Designing a small binder for a bacterial four-helix bundle

The surface we are covering is a long, mostly helical face of our target, a bacterial four-helix bundle protein. It has aromatic side chains at both ends and a more polar stretch of serines and arginines in between. A 73-residue minibinder lays two helices along it. All the structures and binding effects here are computed estimates, which experiments would have to confirm.

Here is the target: MQIEPNIGPNISKKYNSFEDTPVWRESHHATIEIYKATKEFPQNEEFGLVSQIRRSASSIGANIAEGFFRNTTKELVNFLFIARGSCGETINHIILAKDLEIISNEKYLNLRQLYENIAMQLNGWIKSLKKSSKR

And here is the starting binder: MSLEELKKLHTELEDKLFDLYMQMAKVLRKGASEENREPFKKLFAKFQELEDALDEVDEAIELAEEEEEEEEE

Co-folded model of the target and the binder:
């Protein structure tokens, strides 16, 4: 017997914990990579770009996680939008770090690809949630 | 606050922000259950407060550094 999603807007899609949300795991991995990479930034960026990138990067996973604890699909989508915004902010800081020659082109491409993949997954997840939502 | 005191505060707040982030990750790994909702909510609120505090400290450091550069002329 199949278990069908049969309830309206007050029942969110069933999500098992961290194993059903690879985008959170990828965002967490990417945040750790940001912390590692920024340790090598010049000292004069410690209170500027380092602080900004670390904050925007950690905000991605924090907002995805907060969305998991919400009761409605609409609330979850709102936090995923915030996470997507933080993802774009992090990409912008990575571009700046490359343009200022603070990171190598190789590091830039690796970090950029991590966050572009996260943004793509967030976009797909938001679209899926909106399609399955009955309003 | 002096520039040196602002930089020390920044370091302390950054360490706390990362610690809160890691604590949130730990709670999430236990599962997004109802019993974990309130512990996570409290951590998330503190995380947001630290984000705001760091924004303010970053700006204060920028202003203090500009003043020191102007005084050395």
């Amino acid at each position: 017997m199949q278990i069908e999603p049969n309830i309206g807007p007050n029942i969110s899609k069933k999500y098992n914990s961290f194993e059903d949300t690879p985008v959170w795991r990828e965002s967490h991995h990417a945040t750790i990579e940001i912390y590692k990479a920024t340790k090598e930034f010049p000292q004069n960026e410690e209170f500027g770009l380092v602080s900004q990138i670390r904050r925007s990067a950690s905000s991605i996973g924090a907002n995805i996680a907060e969305g998991f604890f919400r009761n409605t699909t609409k609330e979850l989508v709102n936090f995923l939008f915030i996470a997507r915004g933080s993802c774009g902010e992090t990409i912008n800081h990575i571009i700046l770090a490359k343009d200022l020659e603070i990171i190598s082109n190789e590091k830039y491409l690796n970090l950029r690809q991590l966050y572009e993949n996260i943004a793509m997954q967030l976009n797909g997840w938001i679209k899926s949630l909106k399609k399955s939502s009955k309003r | 606050m002096s520039l040196e005191e602002l930089k020390k505060l920044h370091t302390e707040l950054e360490d706390k922000l990362f610690d809160l982030y890691m604590q949130m990750a730990k709670v999430l790994r236990k599962g997004a259950s109802e019993e974990n909702r309130e512990p996570f909510k409290k951590l998330f609120a503190k995380f947001q407060e630290l984000e705001d505090a760091l924004d303010e400290v970053d700006e204060a450091i920028e202003l203090a550094e500009e003043e020191e550069e102007e005084e050395e002329e």

Each candidate carries one or two swaps in the binder. We compare it with the reference, the best design so far, which at first is the starting binder.

Let's begin with F40L. When it is introduced, the predicted complex is far weaker. F40, on the binder's second helix, rests against target A65, E66 and F69. Leucine keeps A65 and F69 but loses E66, and binder N36 slips off F69. Presumably a branched side chain cannot cover this patch as a broad ring does.

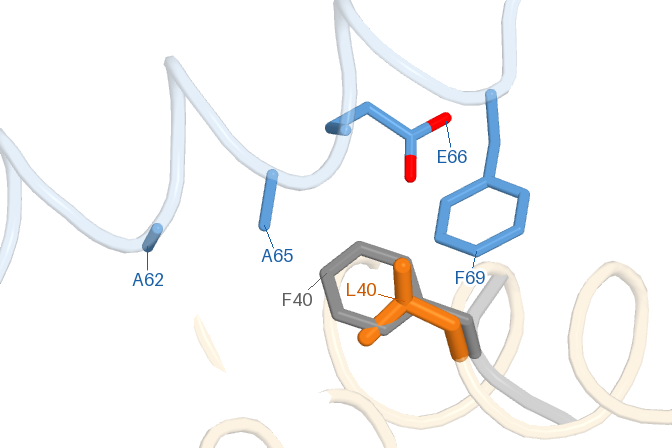
Binder swap F40L beside target A62, A65, E66 and F69, with the old side chain gray, the new one orange and target residues blue. Dashes in these pictures mark polar contacts in a single prediction; the description keeps to bonds found in a majority of the models.

With F18N, the binder likely ranks far below the reference. F18, on the first helix, lies against target I32 and Y35, while asparagine reaches only Y35. In this design, the cost may come from uncovering the greasy I32.

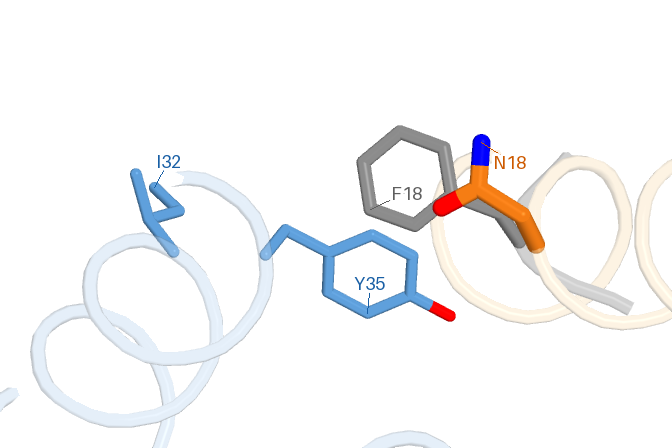
Binder swap F18N near target I32 and Y35.

What about F18V? This is likely a poorer binder too, though less severely so. Valine is nonpolar, but it also touches only Y35. Binder E14 gains a hydrogen bond to that tyrosine, while L17 and M24 lose their contacts with target R55 and A62. Greasiness without reach seems insufficient here, and we keep F18.

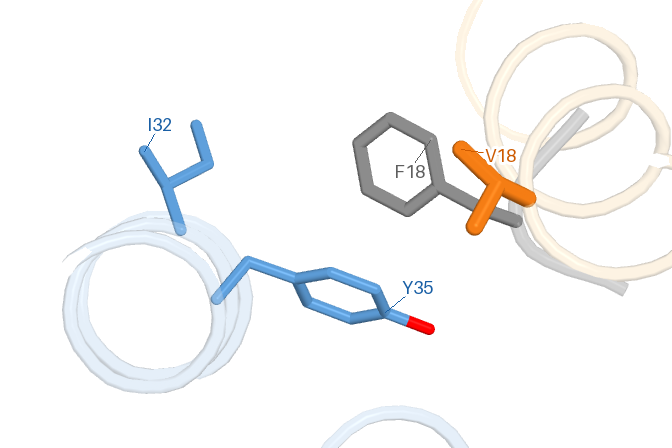
Binder swap F18V near target I32 and Y35.

Following K7Q and L54D together, we expect the target to be bound far worse. Binder position 7 still leans on target F47. On the second helix, D54 replaces nonpolar contact with target R55 by a salt bridge and hydrogen-bonds to target S51, while binder L17 loses R55. Crowding another acid beside binder D55 and D58 may be costly, but we cannot separate the swaps.

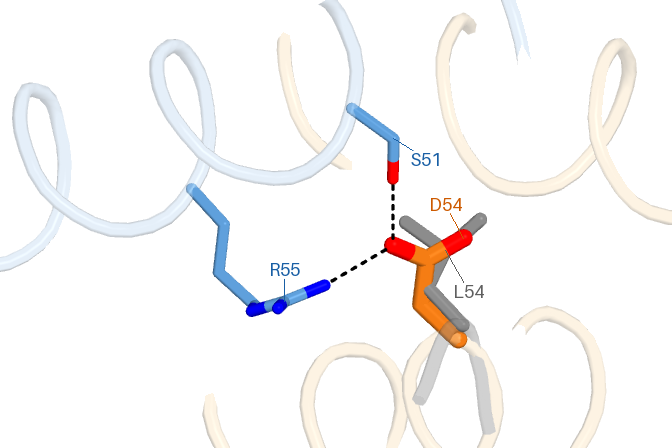
Binder swap L54D with target S51 and R55.

Now take K7L with D58S, whose predicted effect on affinity is detrimental. Leucine still meets target F47, but serine gives up the aspartate's hydrogen bond to target S51 and its salt bridge to R55. Binder E51 and I61 also lose contacts with target S59 and F47. The missing polar links are a plausible cause, although K7L may contribute.

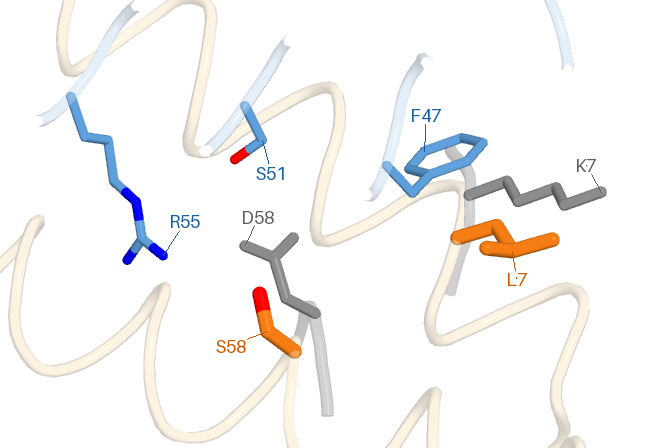
Binder swaps D58S and K7L with target F47, S51 and R55.

When L17F is introduced, the modelled complex is tighter. L17, on the first helix, touches target R55; phenylalanine keeps that contact and extends to S58. A flat ring suits the long side chain of an arginine, and the added coverage apparently outweighs binder M24 losing target A62. This candidate becomes the reference.

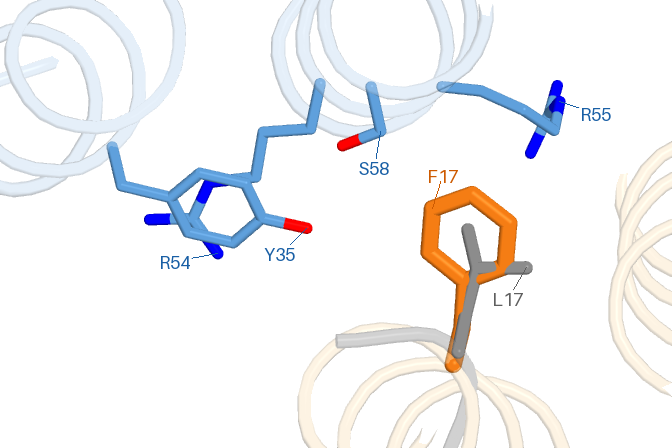
Binder swap L17F among target Y35, R54, R55 and S58.

With H10F and D55M, the binder likely ranks below that reference. Phenylalanine touches target F47 and S51 but cannot make the histidine's hydrogen bond to the serine. Methionine drops the salt bridge to target R55 and hardly reaches it, and binder E51 loses its packing there. Either lost polar link could matter.

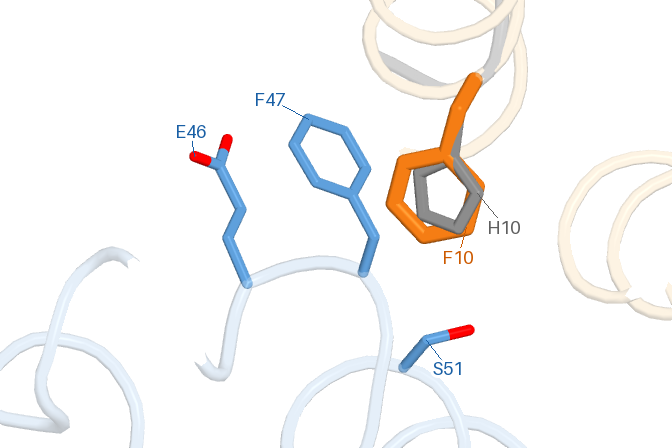
Binder swap H10F near target E46, F47 and S51.

Next come R37K and F40Y, giving a binder likely on par with the reference. Lysine, on the second helix, stays against target F69 and trades a hydrogen bond to its backbone for one to N71. Tyrosine keeps the contacts of F40 and adds a hydrogen bond to the backbone of target A62. Gains and losses may cancel, and neither swap is kept.

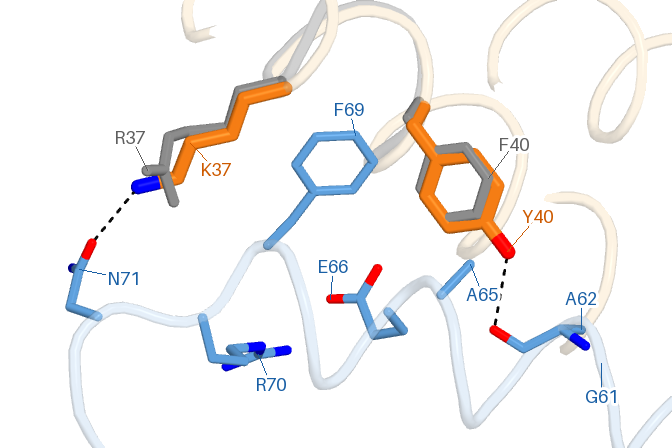
Binder swaps F40Y and R37K near target A62, A65, E66, F69 and N71.

Following E51H, the target should be bound about as well as by the reference, according to the prediction. Binder E51, on the second helix, lies along target R55 and hydrogen-bonds to S59. Histidine keeps only the packing, so the bond appears dispensable. The reference stands.

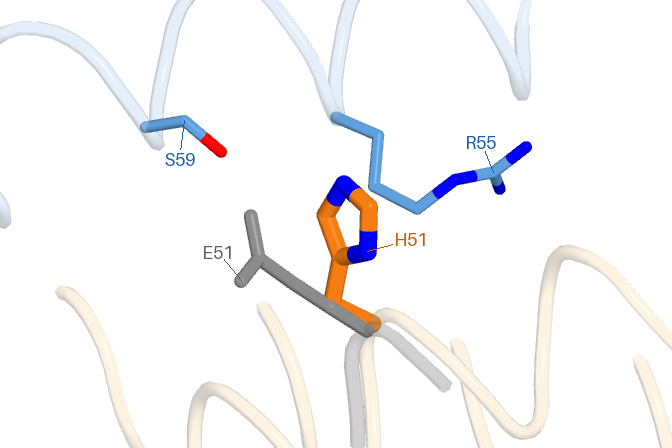
Binder swap E51H with target R55 and S59.

For Y21A, the computed effect on affinity is detrimental. Y21 reaches from the first helix to target H28, T31 and S58, and hydrogen-bonds to the histidine. Alanine makes no lasting contact at all. We lose ring and hydroxyl together, so we cannot say which matters more.

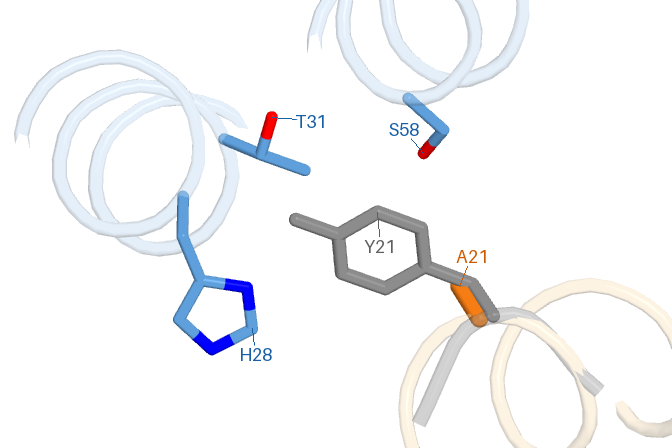
Binder swap Y21A with target H28, T31 and S58.

When F18D and L28V are introduced, the predicted complex is about as tight as before. Aspartate touches and hydrogen-bonds to target Y35. Valine, late in the first helix, leaves target A65 and F69, stays on the target's W24 and F18, and meets E19. Why is losing the binder's F18 tolerated now? In this reference it already lacks the I32 contact, so there may be less to lose; the new bond or the valine could also compensate. We keep neither swap.

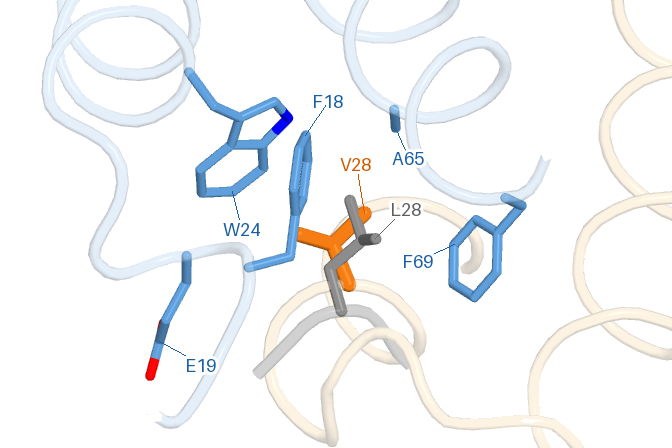
Binder swap L28V among target F18, E19, W24, A65 and F69.

With E14M and R37L, the binder likely ranks alongside the reference. On the first helix, E14 has a hydrogen bond to target Y35 and a salt bridge to R54; methionine instead lies against target S51, R54 and R55. Leucine stays on target F69 without the backbone bond. Nearby polar contacts rearrange, and the exchange seems roughly even, so we move on without it.

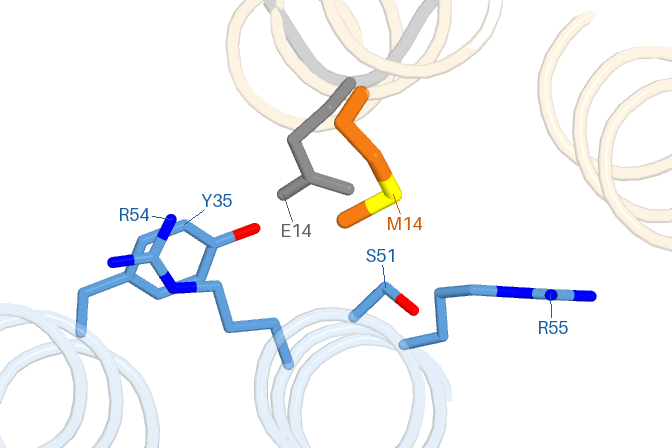
Binder swap E14M among target Y35, S51, R54 and R55.

Now F40Y by itself: likely on par with the reference. The ring still covers target A65, E66 and F69, the hydroxyl bonds to the A62 backbone, and binder M24 regains A62. A hydroxyl must shed water to make such a bond, which may be why it earns no place on its own.

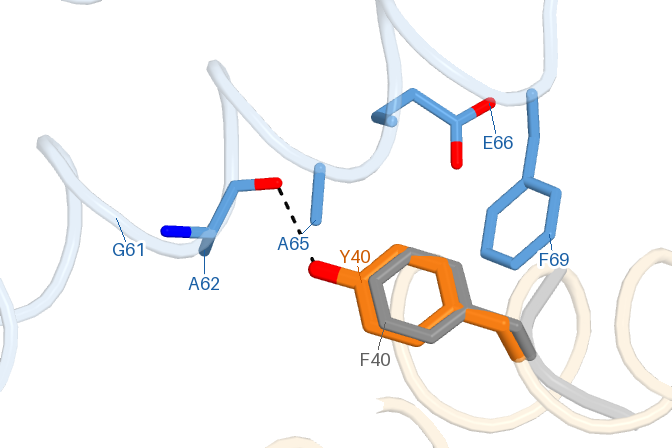
Binder swap F40Y near target A62, A65, E66 and F69.

Following L28V and F40Y together, the target is predicted to be bound better than by the reference. Valine withdraws from the target's F18, A65 and F69, keeping W24, while tyrosine makes the same contacts we just saw. Since F40Y alone changes little, the valine makes the difference in this setting, though we never see it alone. Its reduced contacts don't explain the gain; perhaps it leaves room for the tyrosine. Both swaps join F17 in the new reference.

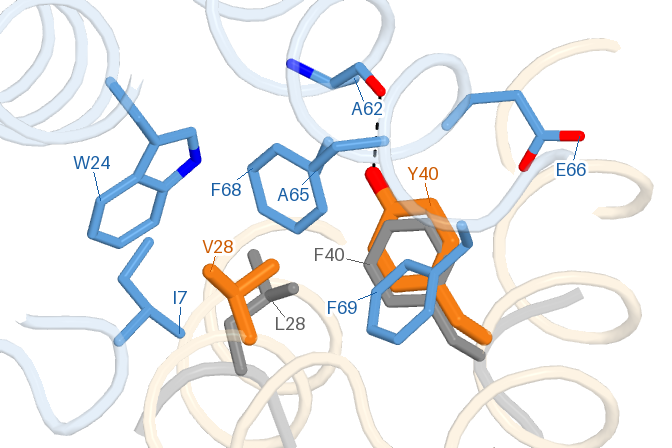
Binder swaps L28V and F40Y near target W24, A62, A65, E66 and F69.

For D55T, little effect on affinity is expected. Threonine loses the salt bridge to target R55 and only grazes it. Binder D58 may supply enough negative charge there. That hints that H10F is the costlier half of the earlier pair with D55M, though both the substitution and the reference differ. D55 stays.

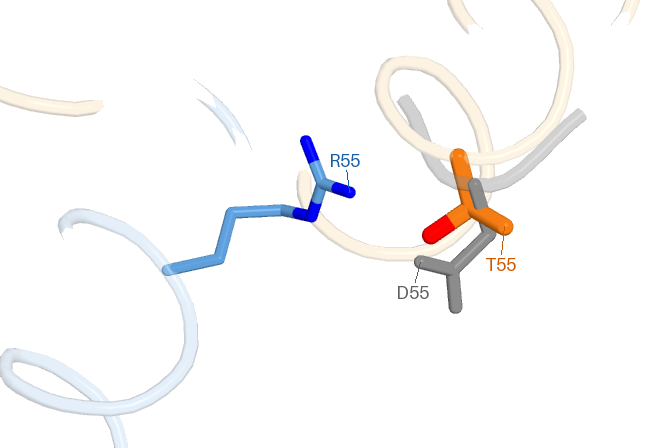
Binder swap D55T beside target R55.

When E51H is introduced into this newer reference, the modelled complex is essentially no tighter or weaker. Again histidine rests on target R55 and forgoes the hydrogen bond to S59, supporting the idea that this bond adds little. E51 stays.

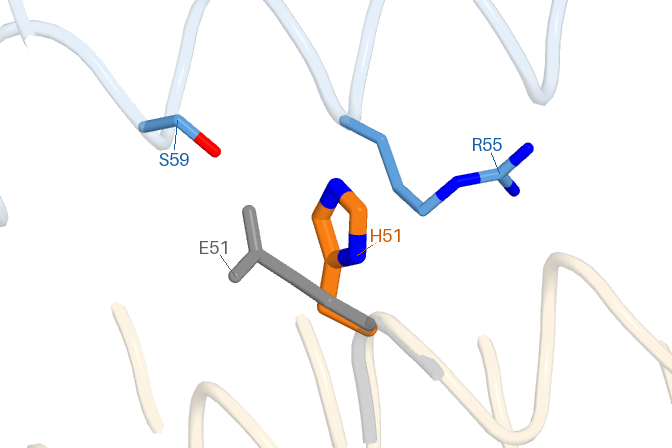
Binder swap E51H beside target R55 and S59.

With A32P and K41R, the binder likely ranks level with the reference. In the binder's connecting loop, alanine brushes target Y15 and F69, and proline brushes S12, N16 and F69. On the second helix, lysine and arginine both only skim target E66. These positions seem too peripheral to matter much, and neither swap is kept.

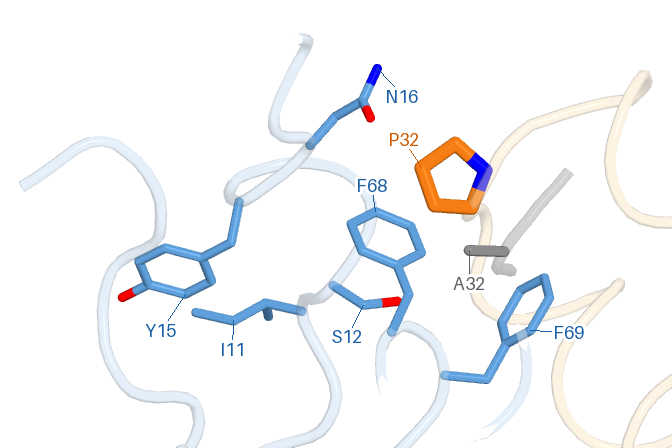
Binder swap A32P near target S12, Y15, N16 and F69.

So the best design carries L17F, L28V and F40Y. It is predicted to bind better than the starting binder, with a confidently modelled interface.

Here is its sequence: MSLEELKKLHTELEDKFFDLYMQMAKVVRKGASEENREPYKKLFAKFQELEDALDEVDEAIELAEEEEEEEEE

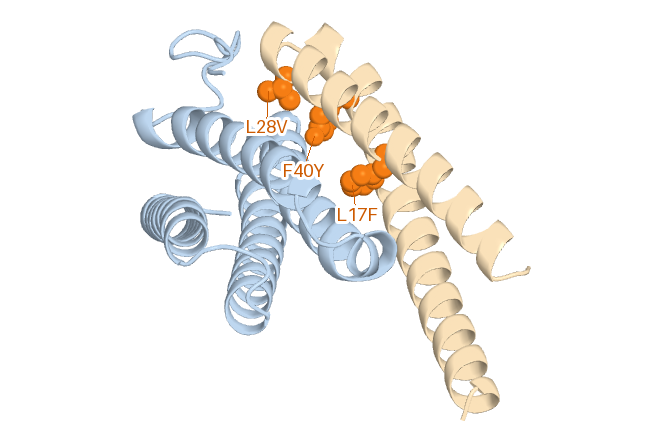
The final complex, with the target pale blue, the binder pale orange and the side chains that differ from the start as orange spheres.

What does this target want? The predictions favor aromatic rings along the binder: phenylalanine at 17 against target R55 and S58, tyrosine at 21 against H28 and T31, and a ring at 40 over A65, E66 and F69. Their preferred pairing is tyrosine at 40 with a compact valine at 28, beside target W24. Binder F44 and F47 also cover the surface around target A62, but no swap tests them.

Near target S51 and R55, the predictions favor keeping binder H10 and D58 as polar partners and L54 as a nonpolar one, along with K7 beside target F47, although all that evidence comes from paired swaps. Binder positions 51 and 55 look more forgiving, as do 14, 32, 37 and 41 in the pairs tried. The predictions argue against leucine at 40, alanine at 21, and shrinking F18 where it covers target I32. And they caution us about trusting a new hydrogen bond or salt bridge, since an extra link does not reliably make a better predicted binder.